Shaping an antibody to fit ThiS

How can an antibody cover a greasy patch while also satisfying the acidic side chains and exposed backbone around it? That is the problem posed by this site on ThiS, a bacterial thiamine biosynthesis protein. All structures and binding changes here come from computer prediction, with nothing measured at the bench.

Target: MIIYLNGEEHQIEAGTSLTTLVSGLVADPRGVAIERNRIIVMKSQWDQTILADGDQLEFVQFVGGG

Starting antibody Fv: VH: DVKLQESGGGSVKLGGSLKLSCVVSGFSFSLSVLSWVRQTPEKRLELVAVIYPIFGETYYPDNVKGRFTISRDNAENTLYLQMSSLKSEDTALYYCARFDPTNPENTYWGQGTSVTVSS VL: DIQLTQSPASLAVSLGQRATISCRASQSVIFDGKNLLHWYQHKPGQPPKLLIKYASTLVSGVPARFSGSGSGTDFTLNIHPVEEEDTATYYCQHHYSIYSTFGGGTKLEIK

The predicted pose of the binder on its target:
Amino acid sequence: MIIYLNGEEHQIEAGTSLTTLVSGLVADPRGVAIERNRIIVMKSQWDQTILADGDQLEFVQFVGGG
Amino acid sequence: DVKLQESGGGSVKLGGSLKLSCVVSGFSFSLSVLSWVRQTPEKRLELVAVIYPIFGETYYPDNVKGRFTISRDNAENTLYLQMSSLKSEDTALYYCARFDPTNPENTYWGQGTSVTVSS
Amino acid sequence: DIQLTQSPASLAVSLGQRATISCRASQSVIFDGKNLLHWYQHKPGQPPKLLIKYASTLVSGVPARFSGSGSGTDFTLNIHPVEEEDTATYYCQHHYSIYSTFGGGTKLEIK
Repeated sequence: MIIYLNGEEHQIEAGTSLTTLVSGLVADPRGVAIERNRIIVMKSQWDQTILADGDQLEFVQFVGGG
Repeated sequence: DVKLQESGGGSVKLGGSLKLSCVVSGFSFSLSVLSWVRQTPEKRLELVAVIYPIFGETYYPDNVKGRFTISRDNAENTLYLQMSSLKSEDTALYYCARFDPTNPENTYWGQGTSVTVSS
Repeated sequence: DIQLTQSPASLAVSLGQRATISCRASQSVIFDGKNLLHWYQHKPGQPPKLLIKYASTLVSGVPARFSGSGSGTDFTLNIHPVEEEDTATYYCQHHYSIYSTFGGGTKLEIK
């Protein structure tokens, strides 16, 4: 399925969690904030956030409320 | 189709320098985790460098840290490994590789380029 | 860092018999409900080839005589029946975040 990472098209396997995606694309997830479809996804919810086709993700370094 | 092609290997003396290149096609280069992995004469596979896509972080194991630098040129779809202060234990077959964090079947390797460090 | 220890370092097996290769991780490789432990075959003059993903899932196009098992820290690659083209070095591999490591390799020979 296709998602968009910081505006770029990216192919991923269906059923991929946000935790799996983030841990694979950044070296240190601790300093990362994620917006999914313009809504901040809290780190405690990453495991439970299964990505959908067409999802718009923004990866931001420097975690700070939103 | 996916292709990774290494080049720049050769013979070099102890303490010397060498720059490896890997030209890539067939996938999104800018969103890929890219690595250099070497196979030693003892048939060990060792990660020597990785570069992450989004924030450009790099990682090096201790035995090459400070001597090797991984970099990427997204416009040329080219991954680099700058090696300096070369030691005999750096003699190996050097692969570039792309690892897919969401599907290991989308992991791709080049054919390797040989580096020999001699006294 | 997670260290992977393979045993044996080399193995000679008669054609048609079973080869068993072990991989032990210094700590659990389970992440997000999956064993992030993969098996590769490496033949001279070729790039490494993925055989088994997530400890036990056979990769498409790989012969069914290859199988993987185990969870957490202890993993096994089995080849049965062993064929002449299976002469290679086999590696287990773990990849997670900044950690990517390979086992020391197991050289399989047909005797």

The prefixes H: and L: mark the heavy and light chains, each numbered sequentially, and unprefixed residues belong to ThiS. Each trial mutates the working design, the best so far. Mutations come in pairs, so neither can take sole credit or blame.

Problem. As a quick check, is H: leucine 31 to phenylalanine with H: phenylalanine 55 to asparagine a gain, a loss or a wash?

Solution. A predicted loss. H:Leu31 in CDR-H1 lies against Leu5, Glu8 and His10, while H:Phe55 in CDR-H2 covers Val26, Val32 and Phe59 through Gln61. A polar amide may suit that largely greasy patch poorly, but the variant's placement is too uncertain to tell.

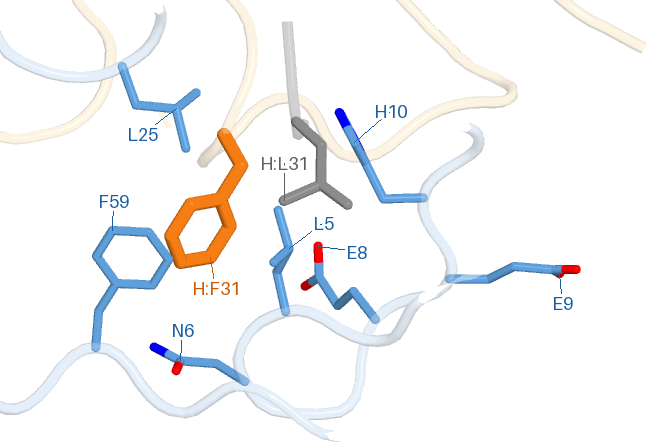
H: leucine 31 to phenylalanine near Leu5, Glu8 and His10, with the old side chain gray, the new one orange and the target blue. The close-ups each come from a single predicted structure, whose polar contacts are dashed; the discussion ignores those that don't recur across predictions.

Problem. Rank H: serine 30 to arginine plus H: tyrosine 52 to alanine against the working design.

Solution. The variant is predicted to bind more strongly and becomes the working design. H:Arg30 trades serine's hydrogen bond to Glu8 for packing, bringing positive charge beside an acid. In CDR-H2, alanine gives up tyrosine's hold on Leu25 through Ala27 and merely grazes Leu25. Removing the ring may let the loops settle, since L:Ser97 gains a hydrogen bond to the Val26 backbone.

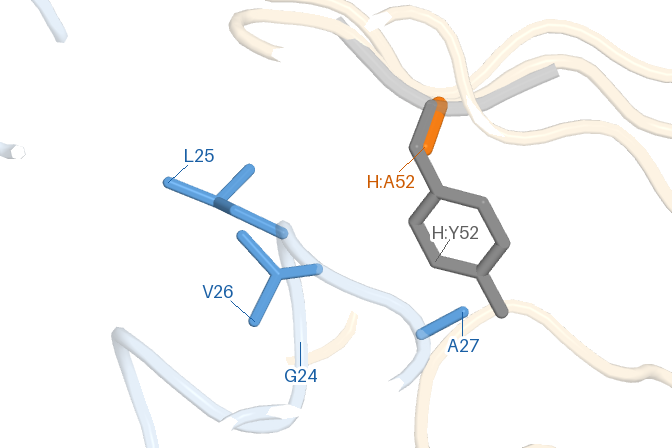
H: tyrosine 52 to alanine beside Leu25, Val26 and Ala27.

Problem. Does H: asparagine 103 to alanine with L: serine 97 to isoleucine gain or lose affinity?

Solution. It loses much predicted affinity. In CDR-H3, alanine barely reaches Glu13, where asparagine packs. In CDR-L3, isoleucine meets Ser23 and Ala27 and bonds to Ser23 backbone to backbone, but lacks the hydroxyl that serine offers the Ser23 and Val26 backbone.

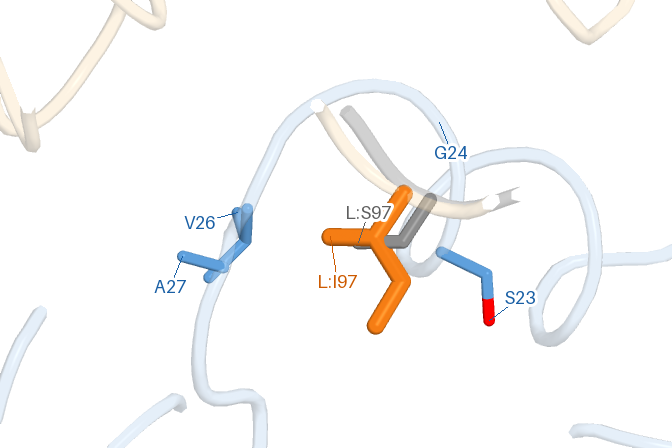
L: serine 97 to isoleucine near Ser23, Val26 and Ala27.

Problem. Gain, loss or wash: L: serine 97 to histidine with L: tyrosine 99 to phenylalanine?

Solution. A computed loss. Histidine keeps the hydrogen bond to the Ser23 backbone but drops the one to Val26, so polarity alone seems not to replace a small side chain. L:Phe99 loses tyrosine's faint touch on Ala27.

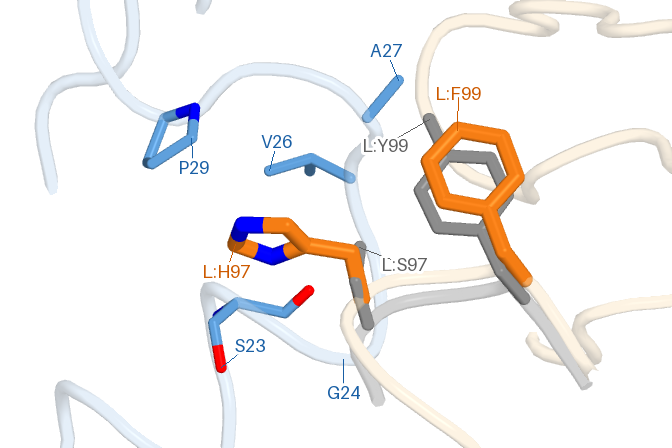
L: serine 97 to histidine and L: tyrosine 99 to phenylalanine near Ser23, Val26 and Ala27.

Problem. Which binds more strongly, the working design or H: proline 104 to phenylalanine with L: phenylalanine 31 to leucine?

Solution. The working design, by prediction. H:Phe104 only brushes Glu13, and replacing proline may loosen CDR-H3. In CDR-L1, leucine shifts to Thr20 from the ring's place on Thr19 and Ser23. L:Ser97 also loses its hydrogen bonds.

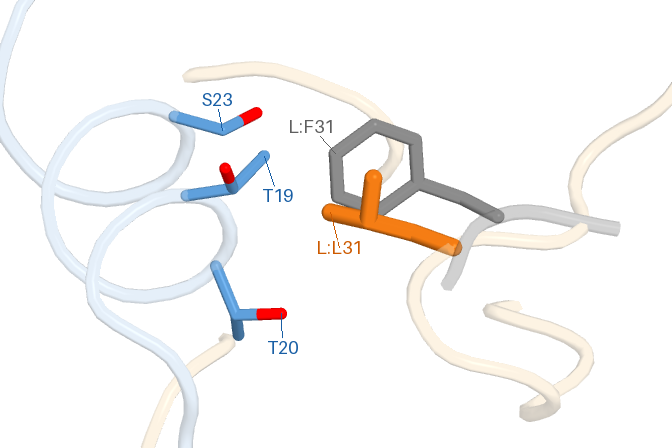
L: phenylalanine 31 to leucine beside Thr19, Thr20 and Ser23.

Problem. What happens to affinity with L: phenylalanine 31 to glutamine and L: serine 97 to phenylalanine?

Solution. Modelled affinity falls sharply. Glutamine finds no lasting contact on the helix. L:Phe97 rests on Ser23 and Pro29 without serine's hydrogen bonds. Its bulk may shift the interface, since H:Val33 leaves Leu25, and H:Glu57 loses Val26 and its bond to the Asp28 backbone.

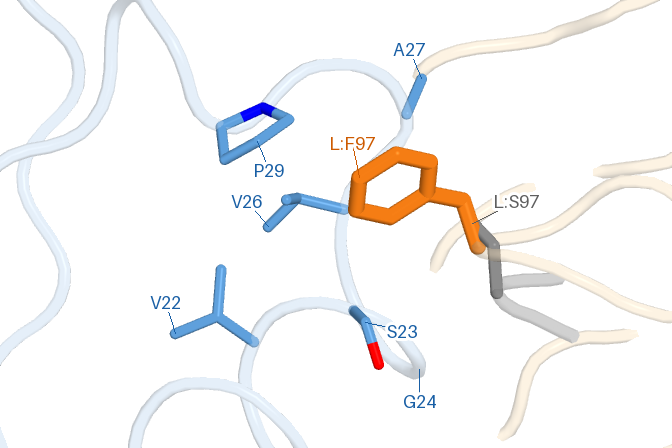
L: serine 97 to phenylalanine near Ser23, Val26 and Pro29.

Problem. Is H: serine 28 to methionine with L: tyrosine 99 to methionine a gain, a loss or a wash?

Solution. A predicted loss. H:Ser28 in CDR-H1 hydrogen-bonds to Glu8, whereas methionine, with no donor for the carboxylate, just skims Glu8 and Glu9. L:Met99 drifts from Ala27.

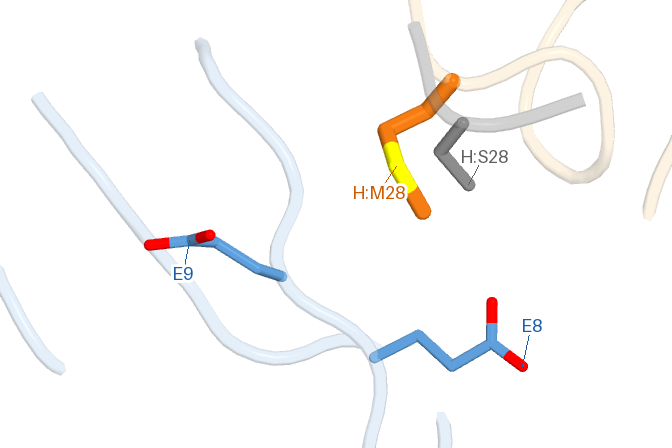
H: serine 28 to methionine beside Glu8 and Glu9.

Problem. Rank L: serine 97 to histidine plus L: isoleucine 98 to glycine against the working design.

Solution. The working design is predicted to bind far more strongly. Histidine again bonds to Ser23 but not Val26. Glycine removes the packing on Ala27, and H:Ile54 and H:Glu57 lose contacts nearby. The fall exceeds that of the earlier histidine variant, suggesting that L:Ile98 supports this region.

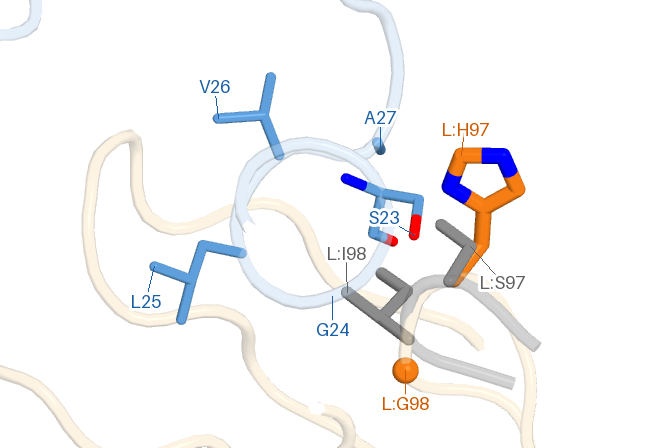
L: serine 97 to histidine and L: isoleucine 98 to glycine along Ser23 through Ala27.

Problem. Does L: phenylalanine 31 to tyrosine with L: lysine 34 to tyrosine gain or lose affinity?

Solution. It loses a great deal of computed affinity. L:Tyr31 only grazes Thr19 and Ser23, as though the added hydroxyl unseats the ring. Neither residue at L:34, also in CDR-L1, holds the target. The contacts hardly explain so large a fall.

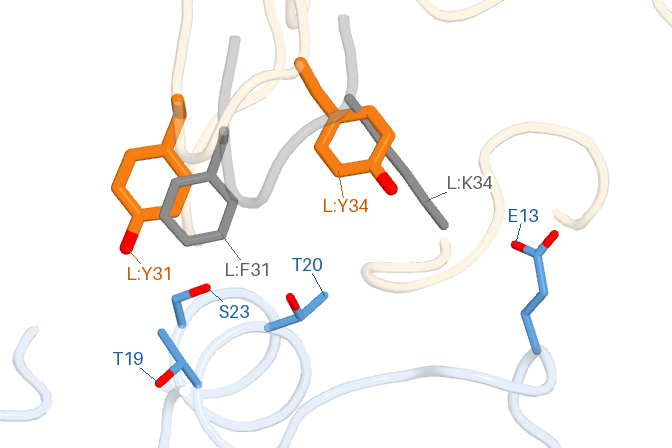
L: phenylalanine 31 to tyrosine and L: lysine 34 to tyrosine, with Glu13, Thr19 and Ser23.

Problem. Gain, loss or wash: H: phenylalanine 55 to glycine with L: tyrosine 54 to tryptophan?

Solution. A large predicted loss. Glycine vacates the Val32 and Phe59 patch and scarcely meets Gln61, while CDR-H1 loses packing on Glu8 and His10. Tryptophan in CDR-L2 newly reaches Glu13, apparently too little to compensate.

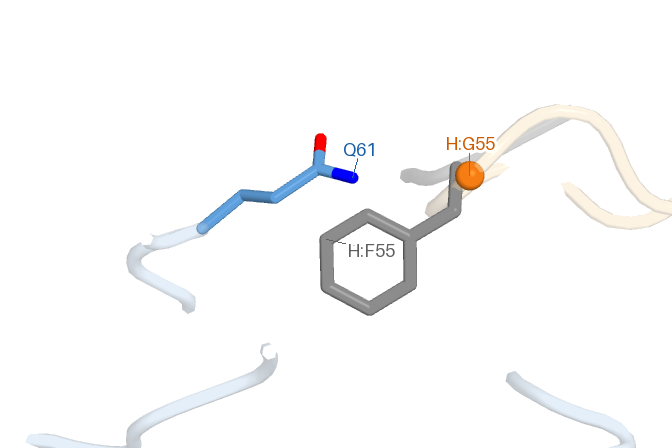
H: phenylalanine 55 to glycine near Gln61, with the old binder laid onto the new pose.

Problem. Which binds more strongly, the working design or H: leucine 31 to asparagine with H: asparagine 103 to phenylalanine?

Solution. The variant is predicted to be stronger and becomes the working design. H:Asn31 gives up Glu8 and His10 but stays on Leu5 and hydrogen-bonds to its backbone. H:Phe103 spreads from Glu13 across Gln11 and Ile12. H:Thr102 now pairs backbones with Glu13, and H:Asn106 bonds to Gln11. Together these probably outweigh H:Glu105 nearing the like-charged Glu13.

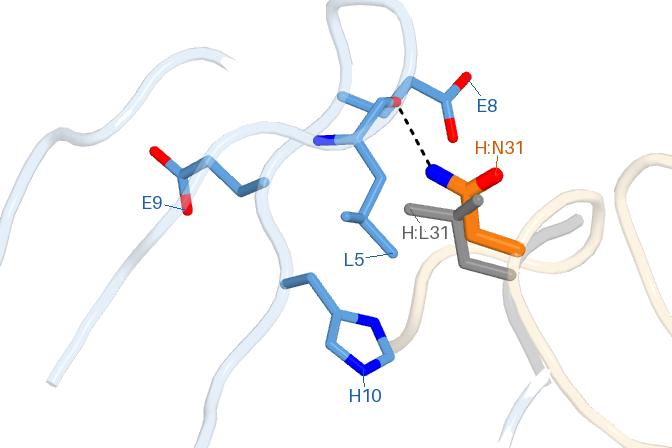
H: leucine 31 to asparagine near Leu5, Glu8 and His10.

Problem. What happens to affinity with H: arginine 98 to phenylalanine and L: isoleucine 98 to leucine?

Solution. Predicted affinity drops. At the base of CDR-H3, phenylalanine loses arginine's light touch on His10, while leucine meets Ala27 as isoleucine does. These contacts leave the drop unexplained.

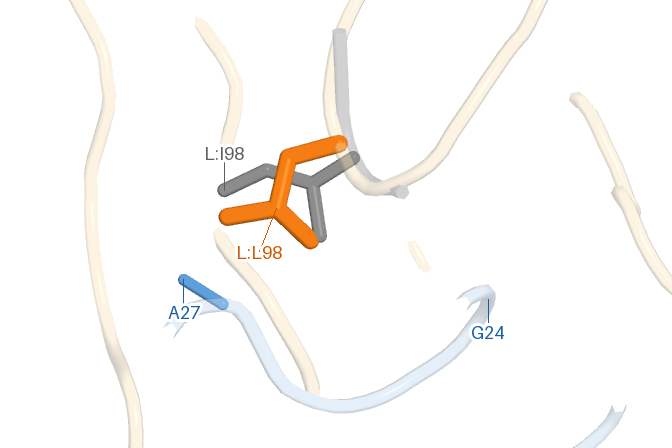
L: isoleucine 98 to leucine near Gly24 and Ala27.

Problem. Is H: phenylalanine 55 to isoleucine with L: tyrosine 96 to serine a gain, a loss or a wash?

Solution. A predicted gain, and both mutations join the working design. Isoleucine covers less than the ring but keeps Val32 and Gln61, so a compact hydrophobic group seems sufficient. Neither residue at L:96 in CDR-L3 holds the target, yet L:Ile98 gains Val26 as L:Ser97 releases the Ser23 backbone, hinting that the loop resettles.

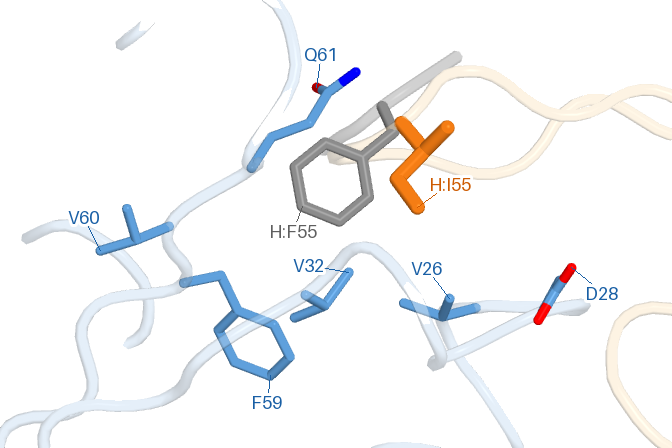
H: phenylalanine 55 to isoleucine near Val32, Phe59 and Gln61.

Problem. Rank H: arginine 30 to lysine plus H: glutamate 57 to tyrosine against the working design.

Solution. The working design is predicted to be much stronger. Lysine preserves the salt bridge that arginine now makes with Glu8, but not its hydrogen bond to the Asn6 backbone. In CDR-H2, tyrosine keeps only packing on Ala27, losing Val26 and glutamate's bonds to the Ala27 and Asp28 backbone. Those backbone bonds probably matter.

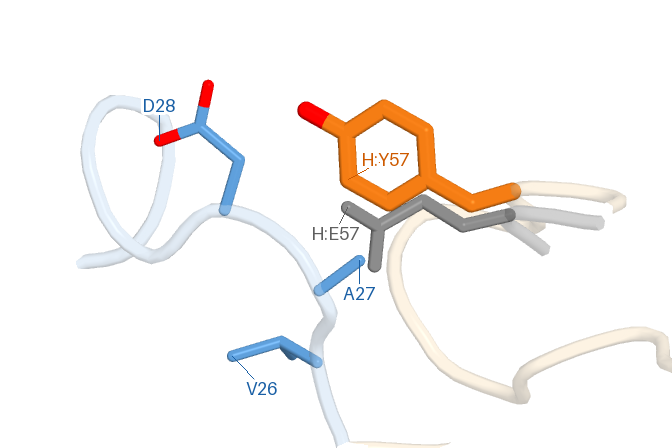
H: glutamate 57 to tyrosine beside Val26, Ala27 and Asp28.

Problem. Does H: proline 53 to phenylalanine with L: isoleucine 98 to leucine gain or lose affinity?

Solution. It loses modelled affinity. H:Phe53 adds Leu5 and Phe59 to proline's contact with Leu25, and leucine retains Leu25 through Ala27. However, H:Arg30 loses its bond to Asn6, perhaps because the ring crowds it or CDR-H2 changes shape.

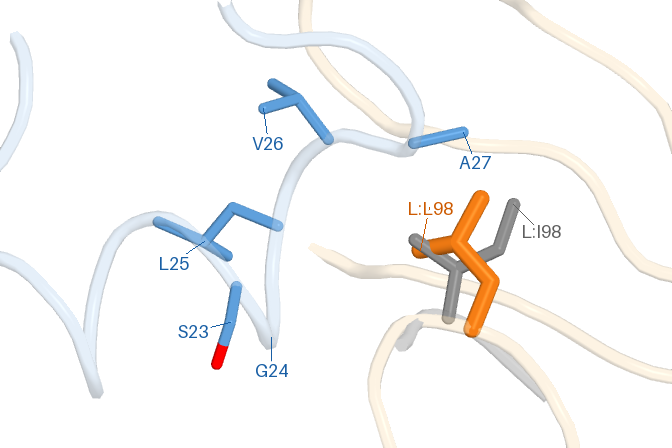
L: isoleucine 98 to leucine along Leu25, Val26 and Ala27.

The best design overall carries H:Arg30, H:Asn31, H:Ala52, H:Ile55, H:Phe103 and L:Ser96. It is predicted to bind far better than the starting antibody, with a confidently modelled interface.

Final design: VH: DVKLQESGGGSVKLGGSLKLSCVVSGFSFRNSVLSWVRQTPEKRLELVAVIAPIIGETYYPDNVKGRFTISRDNAENTLYLQMSSLKSEDTALYYCARFDPTFPENTYWGQGTSVTVSS VL: DIQLTQSPASLAVSLGQRATISCRASQSVIFDGKNLLHWYQHKPGQPPKLLIKYASTLVSGVPARFSGSGSGTDFTLNIHPVEEEDTATYYCQHHSSIYSTFGGGTKLEIK

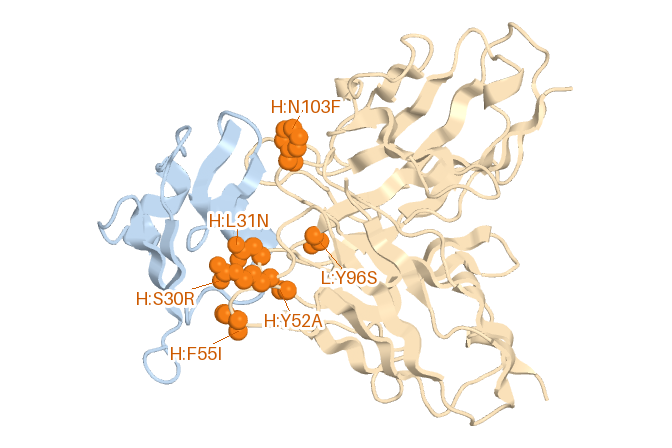
The final complex, with the target pale blue, the binder pale orange and the changed side chains as orange spheres.

What does ThiS want from a binder? The predictions favor compact hydrophobic cover: H:Val33, H:Pro53 and H:Ile54 on Leu25, H:Ile55 on Val32, and L:Ile98 along Leu25 through Ala27, with a small residue at H:52. They favor phenylalanine at H:103 over Gln11 through Glu13 and at L:31 against Ser23.

Around these, they favor well-placed polar groups: H:Ser28 and H:Arg30 for Glu8, H:Asn31 for the Leu5 backbone, and H:Glu57 for the Ala27 and Asp28 backbone. L:Asp32 bonds to Ser17 and Thr20, and L:Lys53 answers the charge of Glu13.

The predictions discourage enlarging L:Ser97, stripping H:55 or L:98 to glycine, replacing L:Phe31, and trading hydrogen bonds for bulk, though each lesson rests on paired mutations.